The target was the ribonuclease VapC from Acidobacteriota.

Target sequence: MTSILIDSDILIEVSRGRDAGLVTKWDSLARSQAVLVCSPVTVAELWHGARPQEHKILEDLFAVIQCVPIDLEIGRRAGDYLRVFAKSHSVELGDALIAATASLHGLELWTRNRRHYPMKGLAFF

Starting nanobody, numbered sequentially along the chain: QVQLQESGGGLVEAGGSLRLSCLGSGLTSSFRVVGWFRQAPGKEREFVASISLREGSTNYADSVKGRFTISRDNAKNTVYLQMSSLKPEDTAVYYCAGYSGTLPDVWGQGTQVTVSS

Computed backbone of the complex, before any changes:
């Protein structure tokens, strides 16, 4: 069973329908046995950027995604990532928290911004 | 409620070509993406190609890259699948599907494509 942590850039593009490949890949995964998960960071980013006409689509997306909470262990590892990579790779707090969530829960990270995730040991979808 | 209708299927020899059409009154105003899928006897339905109607972004299954081309004509509410260099393994019922959100809302009835060796 594949568990996929979905970054904000993917969900933004799926919700907006501008990339046919992402929309149909989402459709395939939603019908599969894959476990789709996200971070509260991603939830916040999507709703912050949402246009009024996008609210229904976002509600539908998050209805099939499980949210992994951020706990103390995730926070600590994100802090360690920032210490190493914030300056060298422009890693921001949100990226660090998502990477830490993927690392600690053994999730495959789905993103188009792999440059933001220089951390070793991350599995990518 | 938009209904989708495929056409253009038929029997063709290996190496030949066919063009499928997916037509729907209001297709371009109702859907953001149209996808083509196919189902061979005894197999699961599989993705073939998709196109975003506003941006023209395309995507293809690896098995058809370089041989099939998806396109749209928004003025005619039609999406096309140009199939070239056809192989017997391309034999299937081909369906188009319309996406108003992130999942397909509407499917066509299907058109049979048969490639003889």
């Amino acid at each position: 069973m594949t568990s996929i942590l979905i970054d904000s850039d993917i969900l933004i593009e799926v919700s907006r329908g501008r990339d046919a490949g992402l929309v149909t890949k989402w459709d395939s995964l939603a019908r599969s046995q894959a476990v789709l998960v996200c971070s509260p960071v991603t939830v916040a980013e999507l709703w912050h950027g949402a246009r009024p006409q996008e609210h229904k689509i976002l509600e539908d997306l998050f209805a099939v995604i499980q949210c992994v909470p951020i706990d103390l262990e995730i926070g600590r590892r994100a802090g360690d990532y920032l210490r190493v990579f914030a300056k060298s790779h422009s890693v921001e707090l949100g990226d660090a928290l998502i990477a830490a969530t993927a690392s600690l829960h053994g999730l495959e990270l789905w993103t188009r911004n792999r440059r933001h995730y220089p951390m070793k040991g991350l599995a990518f979808f | 409620q938009v209904q989708l209708q495929e056409s253009g299927g038929g029997l063709v020899e290996a190496g030949g070509s066919l063009r499928l059409s997916c037509l729907g009154s209001g297709l371009t105003s109702s859907f953001r993406v149209v996808g083509w899928f196919r189902q061979a006897p005894g197999k699961e339905r599989e993705f073939v190609a998709s196109i975003s109607l506003r941006e023209g972004s395309t995507n293809y299954a690896d098995s058809v890259k370089g041989r099939f081309t998806i396109s749209r004509d928004n003025a005619k509410n039609t999406v096309y699948l140009q199939m070239s260099s056809l192989k017997p393994e391309d034999t299937a019922v081909y369906y188009c599907a319309g996406y108003s959100g992130t999942l397909p809302d509407v499917w066509g009835q299907g058109t049979q494509v048969t490639v003889s060796s």

No binding was measured, and every structure and outcome described here is a computed prediction.

The first mutant, E55I, changed a CDR2 glutamate of the binder that rested against Arg18 in a target loop. Its predicted binding fell far below that of the starting design, which remained the current lead. No reliable bound arrangement emerged. Isoleucine removed a negative charge from beside the positive arginine, so the glutamate had probably offered an electrostatic match as well as packing.

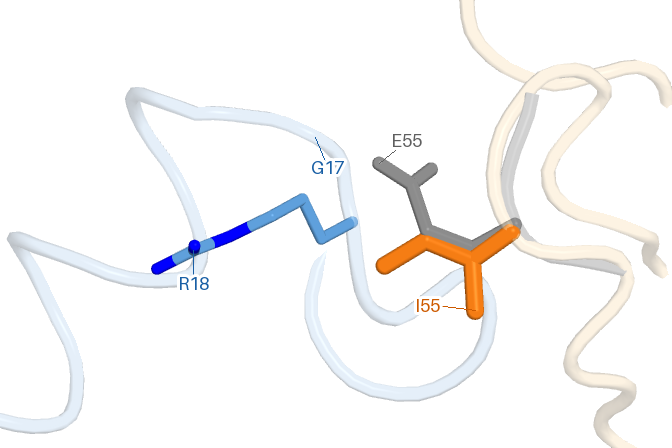
E55I is laid onto the earlier design's pose near target Gly17 and Arg18, with the old side chain gray, the new one orange and target residues blue. Only one of the repeated predictions is pictured each time, with dashes for its possible hydrogen bonds; only those that persist from model to model count as bonds in the text.

N59S shortened a CDR2 asparagine that lay against target Gly21. Carrying this change, the binder was predicted to bind more strongly, and it became the current lead. Ser59 only grazed target Ala20 and Gly21, so no new contact explained the gain. Because glycine leaves the helix backbone exposed, a smaller side chain may have let the binder settle against it more comfortably.

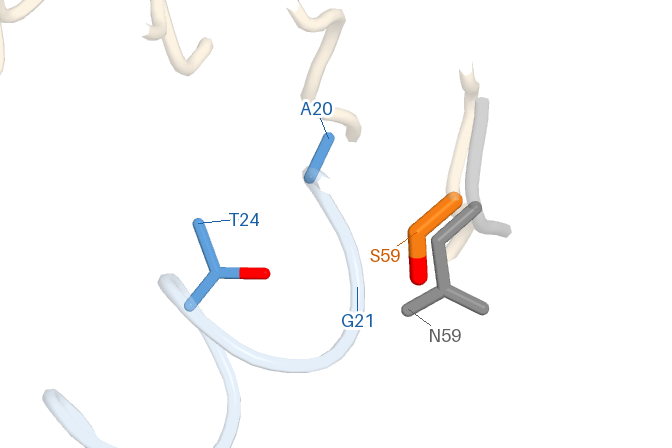
N59S is shown with target Ala20, Gly21 and Thr24.

In CDR3, L103Y replaced a leucine that leaned on target Asp27. The change seemed not to matter for predicted binding, and the current lead was kept. Tyr103 made only glancing contact with target Asp27 and Asp60, suggesting that the ring had room here but gained little from it.

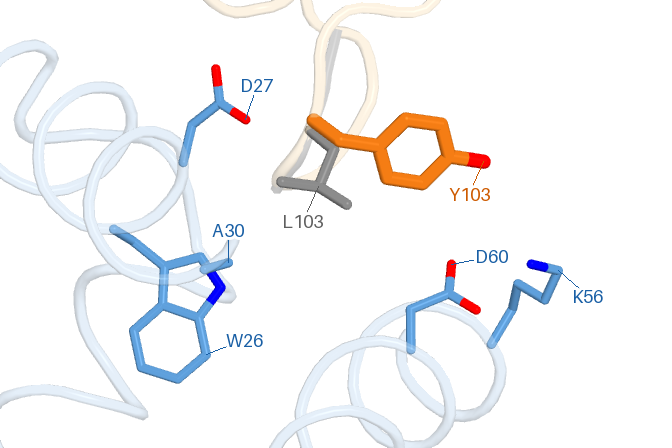
L103Y is shown with target Trp26, Asp27, Ala30, Lys56 and Asp60.

S52Y altered a CDR2 serine that hydrogen-bonded to the backbone of target Arg18. This mutant was predicted to bind far worse than the current lead and was dropped. It could not be placed on the target with confidence. A serine can reach a backbone only from close range, and that space was probably too tight for an aromatic ring.

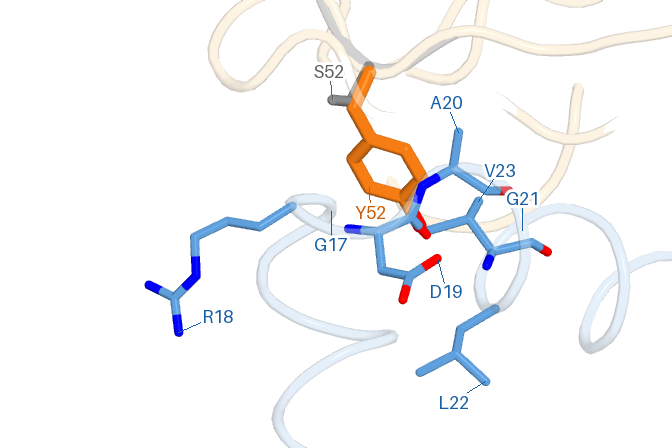
S52Y is laid onto the earlier design's pose beside target residues Gly17 through Val23.

R32M+S59Q+G101N spanned all three CDRs. Binder Arg32 had hydrogen-bonded to the backbone of target Ser15 and packed against Arg16, while Ser59 had grazed Ala20 and Gly21, and Gly101 had brushed Val23. Relative to the current lead, predicted binding deteriorated, and the changes were discarded. Met32 lay against target Arg16 and Gly17 without the hydrogen bond, Gln59 rested on Gly21, and Asn101 met Ile57 and hydrogen-bonded to Asp60. Binder Ser52 also moved its backbone bond from Arg18 to Gly17, while Ser57 gained one to Arg18. Losing the arginine or enlarging position 59 may have outweighed the new contacts, but the effects could not be separated.

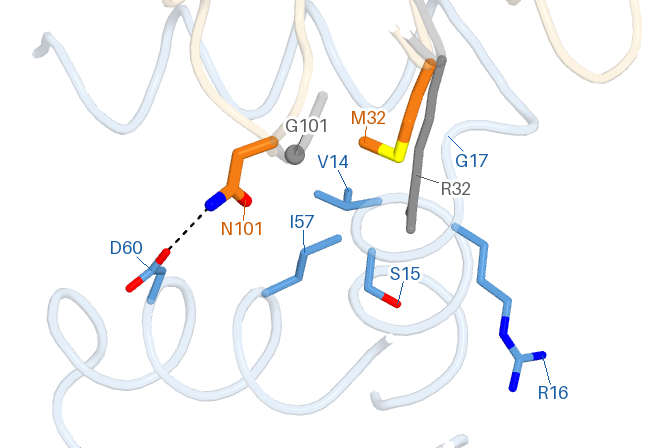
R32M and G101N are shown with target Val14, Ser15, Arg16, Gly17, Ile57 and Asp60.

P104R replaced a CDR3 proline that sat against target Asp27. The mutant was predicted to be a much weaker binder than the current lead and was set aside. Arg104 formed a salt bridge with Asp27, and its backbone hydrogen-bonded to target Asp27 and Arg31, but its positive charge lay close to that of Arg31. Binder Ser50 lost its packing on Thr24, and Ser52 again switched from Arg18 to Gly17. Charge repulsion and the loss of proline's rigidity plausibly cost more than the salt bridge returned.

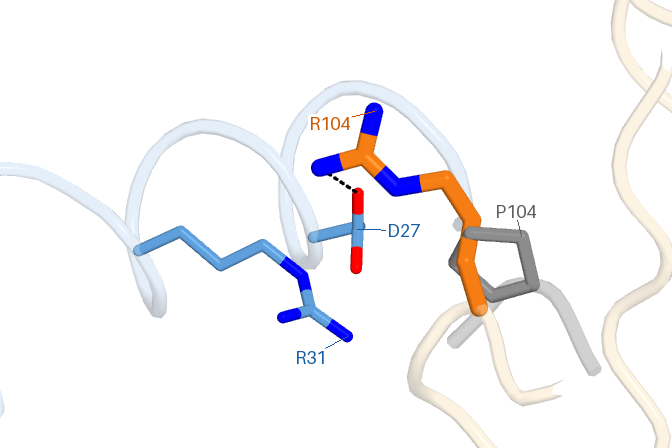
P104R is shown with target Asp27 and Arg31.

V33I+I51V+L103Y changed a CDR1 valine that packed against target Ala20 and Val23, a CDR2 isoleucine that skimmed Ala20, and the leucine on Asp27. The prediction placed it level with the current lead, which was retained. Ile33 touched Val23 but no longer Ala20, Val51 still skimmed Ala20, and Tyr103 brushed Asp27, Arg31 and Asp60. Binder Ser50 lost its bond to the Ala20 backbone, and both Ser50 and Tyr99 lost packing on Thr24. The contacts did not explain why these losses carried no apparent cost.

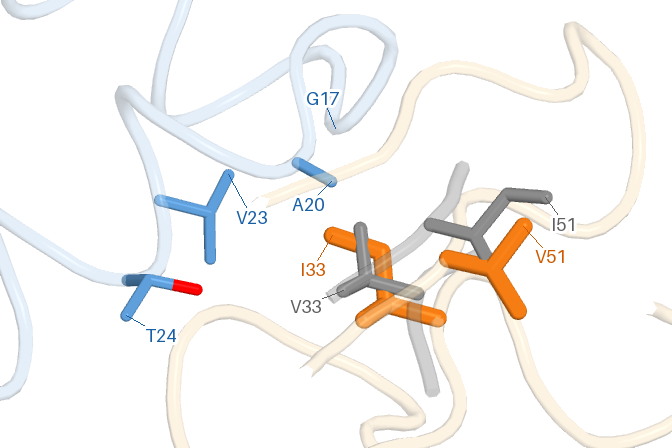
V33I and I51V are shown with target Gly17, Ala20, Val23 and Thr24.

S59E revisited the binder serine that lightly touched target Ala20 and Gly21. With glutamate there, the binder was expected to be far weaker than the current lead, and the change was rejected. No dependable pose was found. The longer, charged side chain may have crowded the helix and shed water without finding a partner, consistent with the earlier advantage of serine over asparagine.

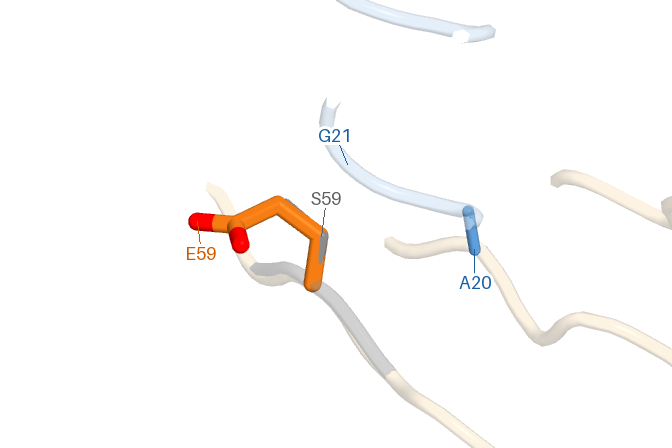
S59E is laid onto the earlier design's pose near target Ala20 and Gly21.

R32I changed only the CDR1 arginine that bonded to the backbone of target Ser15 and lay along Arg16. It appeared to hurt predicted binding severely and was not kept. Ile32 packed only against Gly17, and the backbone bonds of binder Ser52 and Ser57 rearranged as they had in the methionine-containing mutant. Arginine can donate hydrogen bonds to the carbonyls exposed at the end of a helix, a role that neither hydrophobic replacement could probably fill.

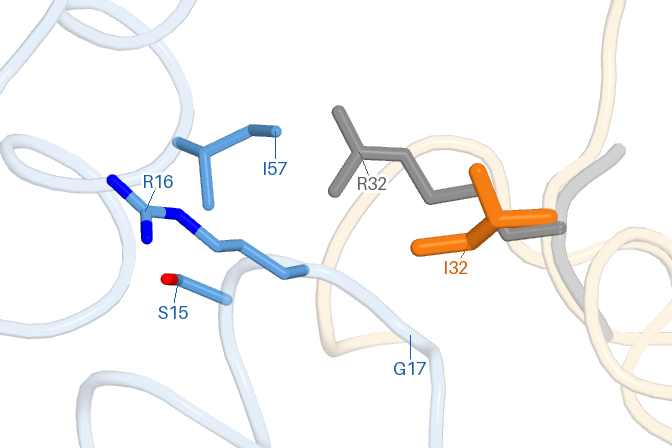
R32I is shown with target Ser15, Arg16, Gly17 and Ile57.

S52T+S57N+L103F altered the two CDR2 serines that bonded to the backbone of target Arg18 and Ala20, respectively, together with the leucine on Asp27. In the prediction, this mutant bound much worse, so the current lead stood. Thr52 pressed against Arg18, Asp19 and Ala20 but made no hydrogen bond. Asn57 preserved the bond to Ala20, and Phe103 packed against Trp26, Asp27 and Ala30. Crowding at position 52 was a reasonable suspect, given the result with tyrosine there, although no change was tested alone.

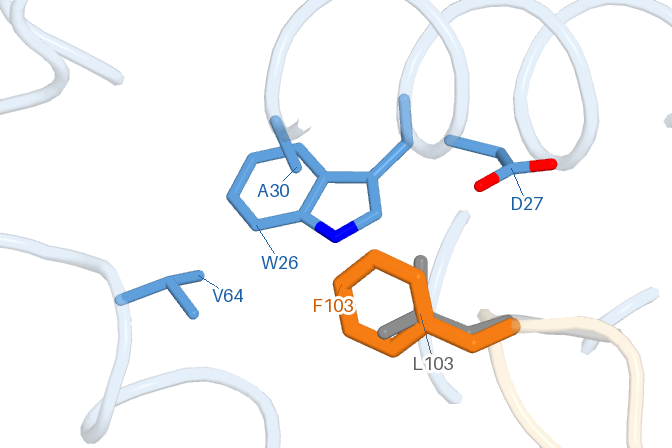
L103F is shown with target Trp26, Asp27, Ala30 and Val64.

R32D reversed the charge of the binder residue that contacted target Ser15 and Arg16. Against the current lead, predicted binding declined steeply, and Arg32 stayed. The mutant had no convincing bound position. Aspartate is short and cannot donate hydrogen bonds to backbone carbonyls, so reach and donor groups seemed to matter more here than a charge opposite to that of target Arg16.

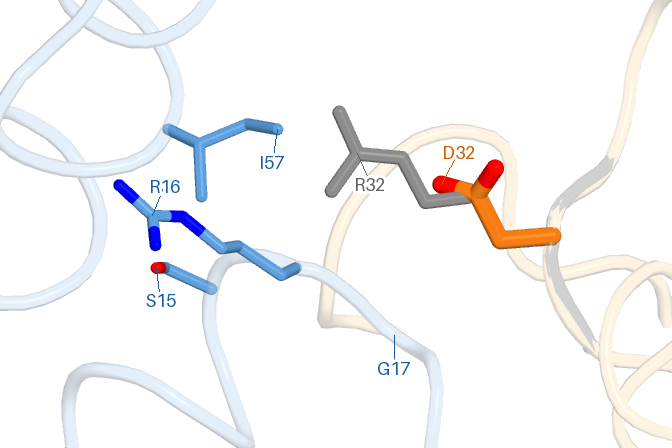
R32D is laid onto the earlier design's pose near target Ser15, Arg16, Gly17 and Ile57.

S52D+S59G+G101N replaced the serine bonded to the backbone of target Arg18, the serine near Ala20 and Gly21, and the glycine near Val23. This mutant was a far weaker predicted binder than the current lead and went no further. Its placement was too uncertain to assign contacts. Asp52 may have put a negative charge where a hydroxyl was needed, but either of the other changes could have contributed.

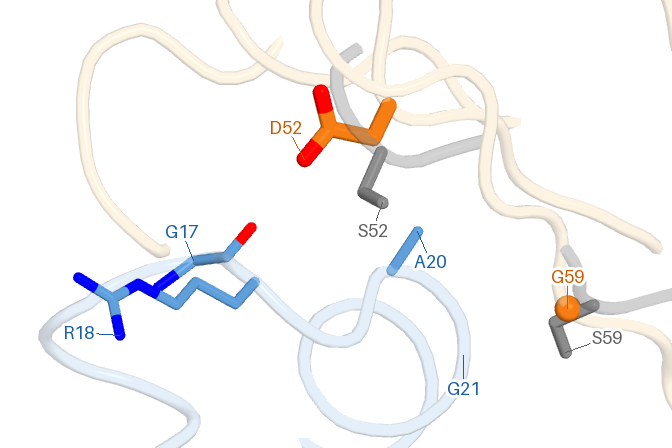
S52D and S59G are shown with target Gly17, Arg18, Ala20 and Gly21.

I51V+T102V+L103Y changed the isoleucine skimming target Ala20, a CDR3 threonine packed against Val14 and Leu61, and the leucine on Asp27. Its computed binding ranked above that of the current lead, and all three changes were carried forward. Val51 remained peripheral, and Val102 kept the contacts with Val14 and Leu61. Tyr103 now hydrogen-bonded to Trp26 and packed against Trp26, Asp27, Ala30 and Asp60, while binder Arg32 and Pro104 lost their packing on Arg16 and Asp27, respectively.

Valine resembles threonine in shape but has a methyl in place of the hydroxyl, which should suit two hydrophobic neighbors. Since the other two changes had appeared in mutants with no predicted gain, Val102 may have helped seat the loop and its tyrosine. It was never tested alone, however, so the credit belonged to the combination.

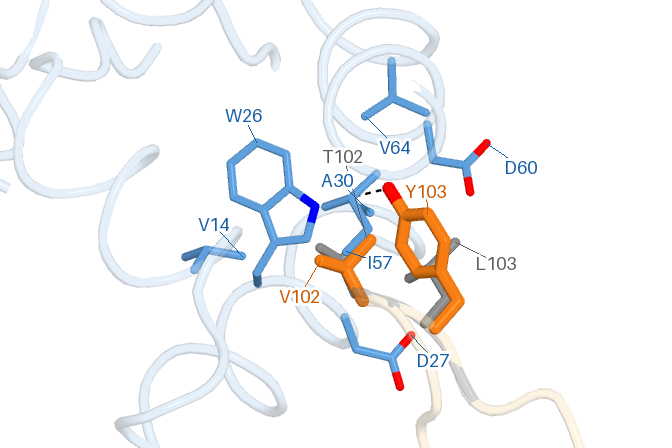
T102V and L103Y are shown with target Val14, Trp26, Asp27, Ala30, Ile57, Asp60 and Val64.

G101K added a long, charged side chain to a CDR3 glycine that lightly touched target Val23 and Ile57. With it, the binder was predicted to be much weaker than the current lead, and glycine was retained. Lys101 found no stable partner. Binder Arg32 lost its bond to the Arg16 backbone and Ser50 lost its hold on Thr24, although Ser52 gained a bond to Gly17. The loop probably needed glycine's small size or flexibility, which would also fit the poor showing of both mutants containing Asn101.

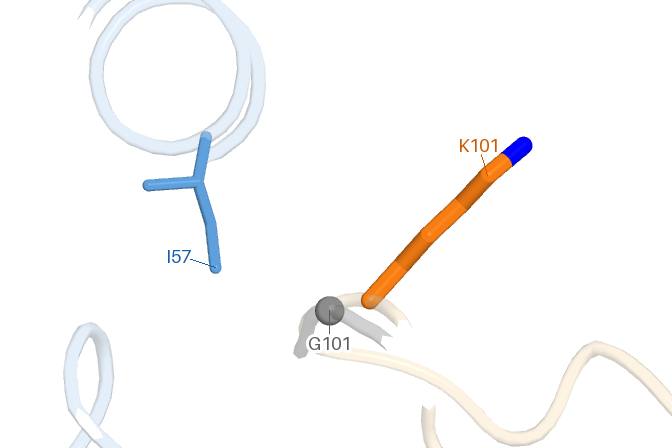
G101K is shown with target Ile57.

Y99L replaced a CDR3 tyrosine that packed against target Val23, Thr24 and Asp27 and hydrogen-bonded to Asp27. The change seemed highly damaging to predicted binding and was not adopted. No credible pose was obtained. Leucine lacks both the broad ring and the hydroxyl, so it probably could neither cover this stretch of helix nor engage the aspartate.

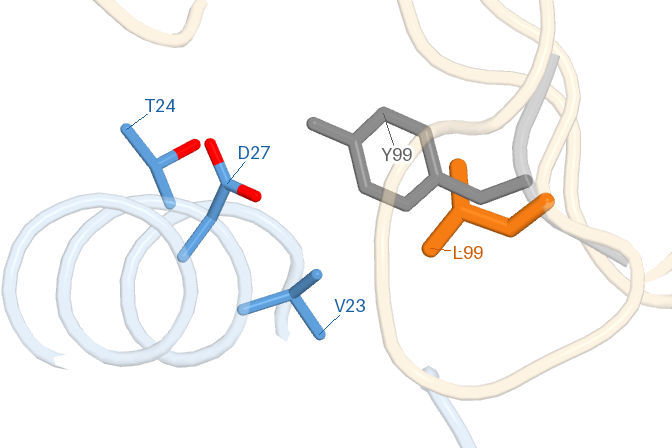
Y99L is laid onto the earlier design's pose near target Val23, Thr24 and Asp27.

The best design overall carried I51V+N59S+T102V+L103Y. It was predicted to bind far better than the starting nanobody, with moderate confidence in the modelled interface.

Final sequence: QVQLQESGGGLVEAGGSLRLSCLGSGLTSSFRVVGWFRQAPGKEREFVASVSLREGSTSYADSVKGRFTISRDNAKNTVYLQMSSLKPEDTAVYYCAGYSGVYPDVWGQGTQVTVSS

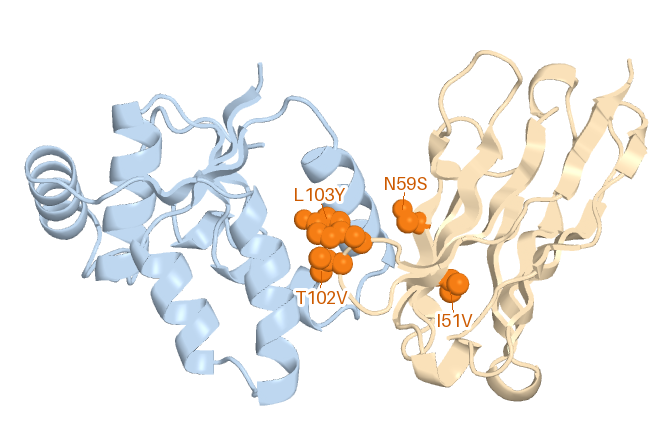
The final complex is shown with the target pale blue, the binder pale orange and the side chains that differ from the start as orange spheres.

Along the target segment from Ser15 to Ala20, the predictions favored hydrogen bonds to the backbone, supplied by binder Arg32 and the compact Ser50, Ser52 and Ser57, with Glu55 beside target Arg18. On the following helix, they favored Tyr99 across target Val23, Thr24 and Asp27, supported by binder Val33 and Phe47, and a small, neutral serine at binder position 59. The best CDR3 combined hydrophobic Val102 against target Val14 and Leu61 with Tyr103 against Trp26, while keeping Gly101 and Pro104.

The predictions argued against replacing binder Arg32, stripping the charge from Glu55, exchanging Tyr99 for an aliphatic residue, enlarging positions 52, 59 or 101, and placing a positive charge at position 104 near target Arg31.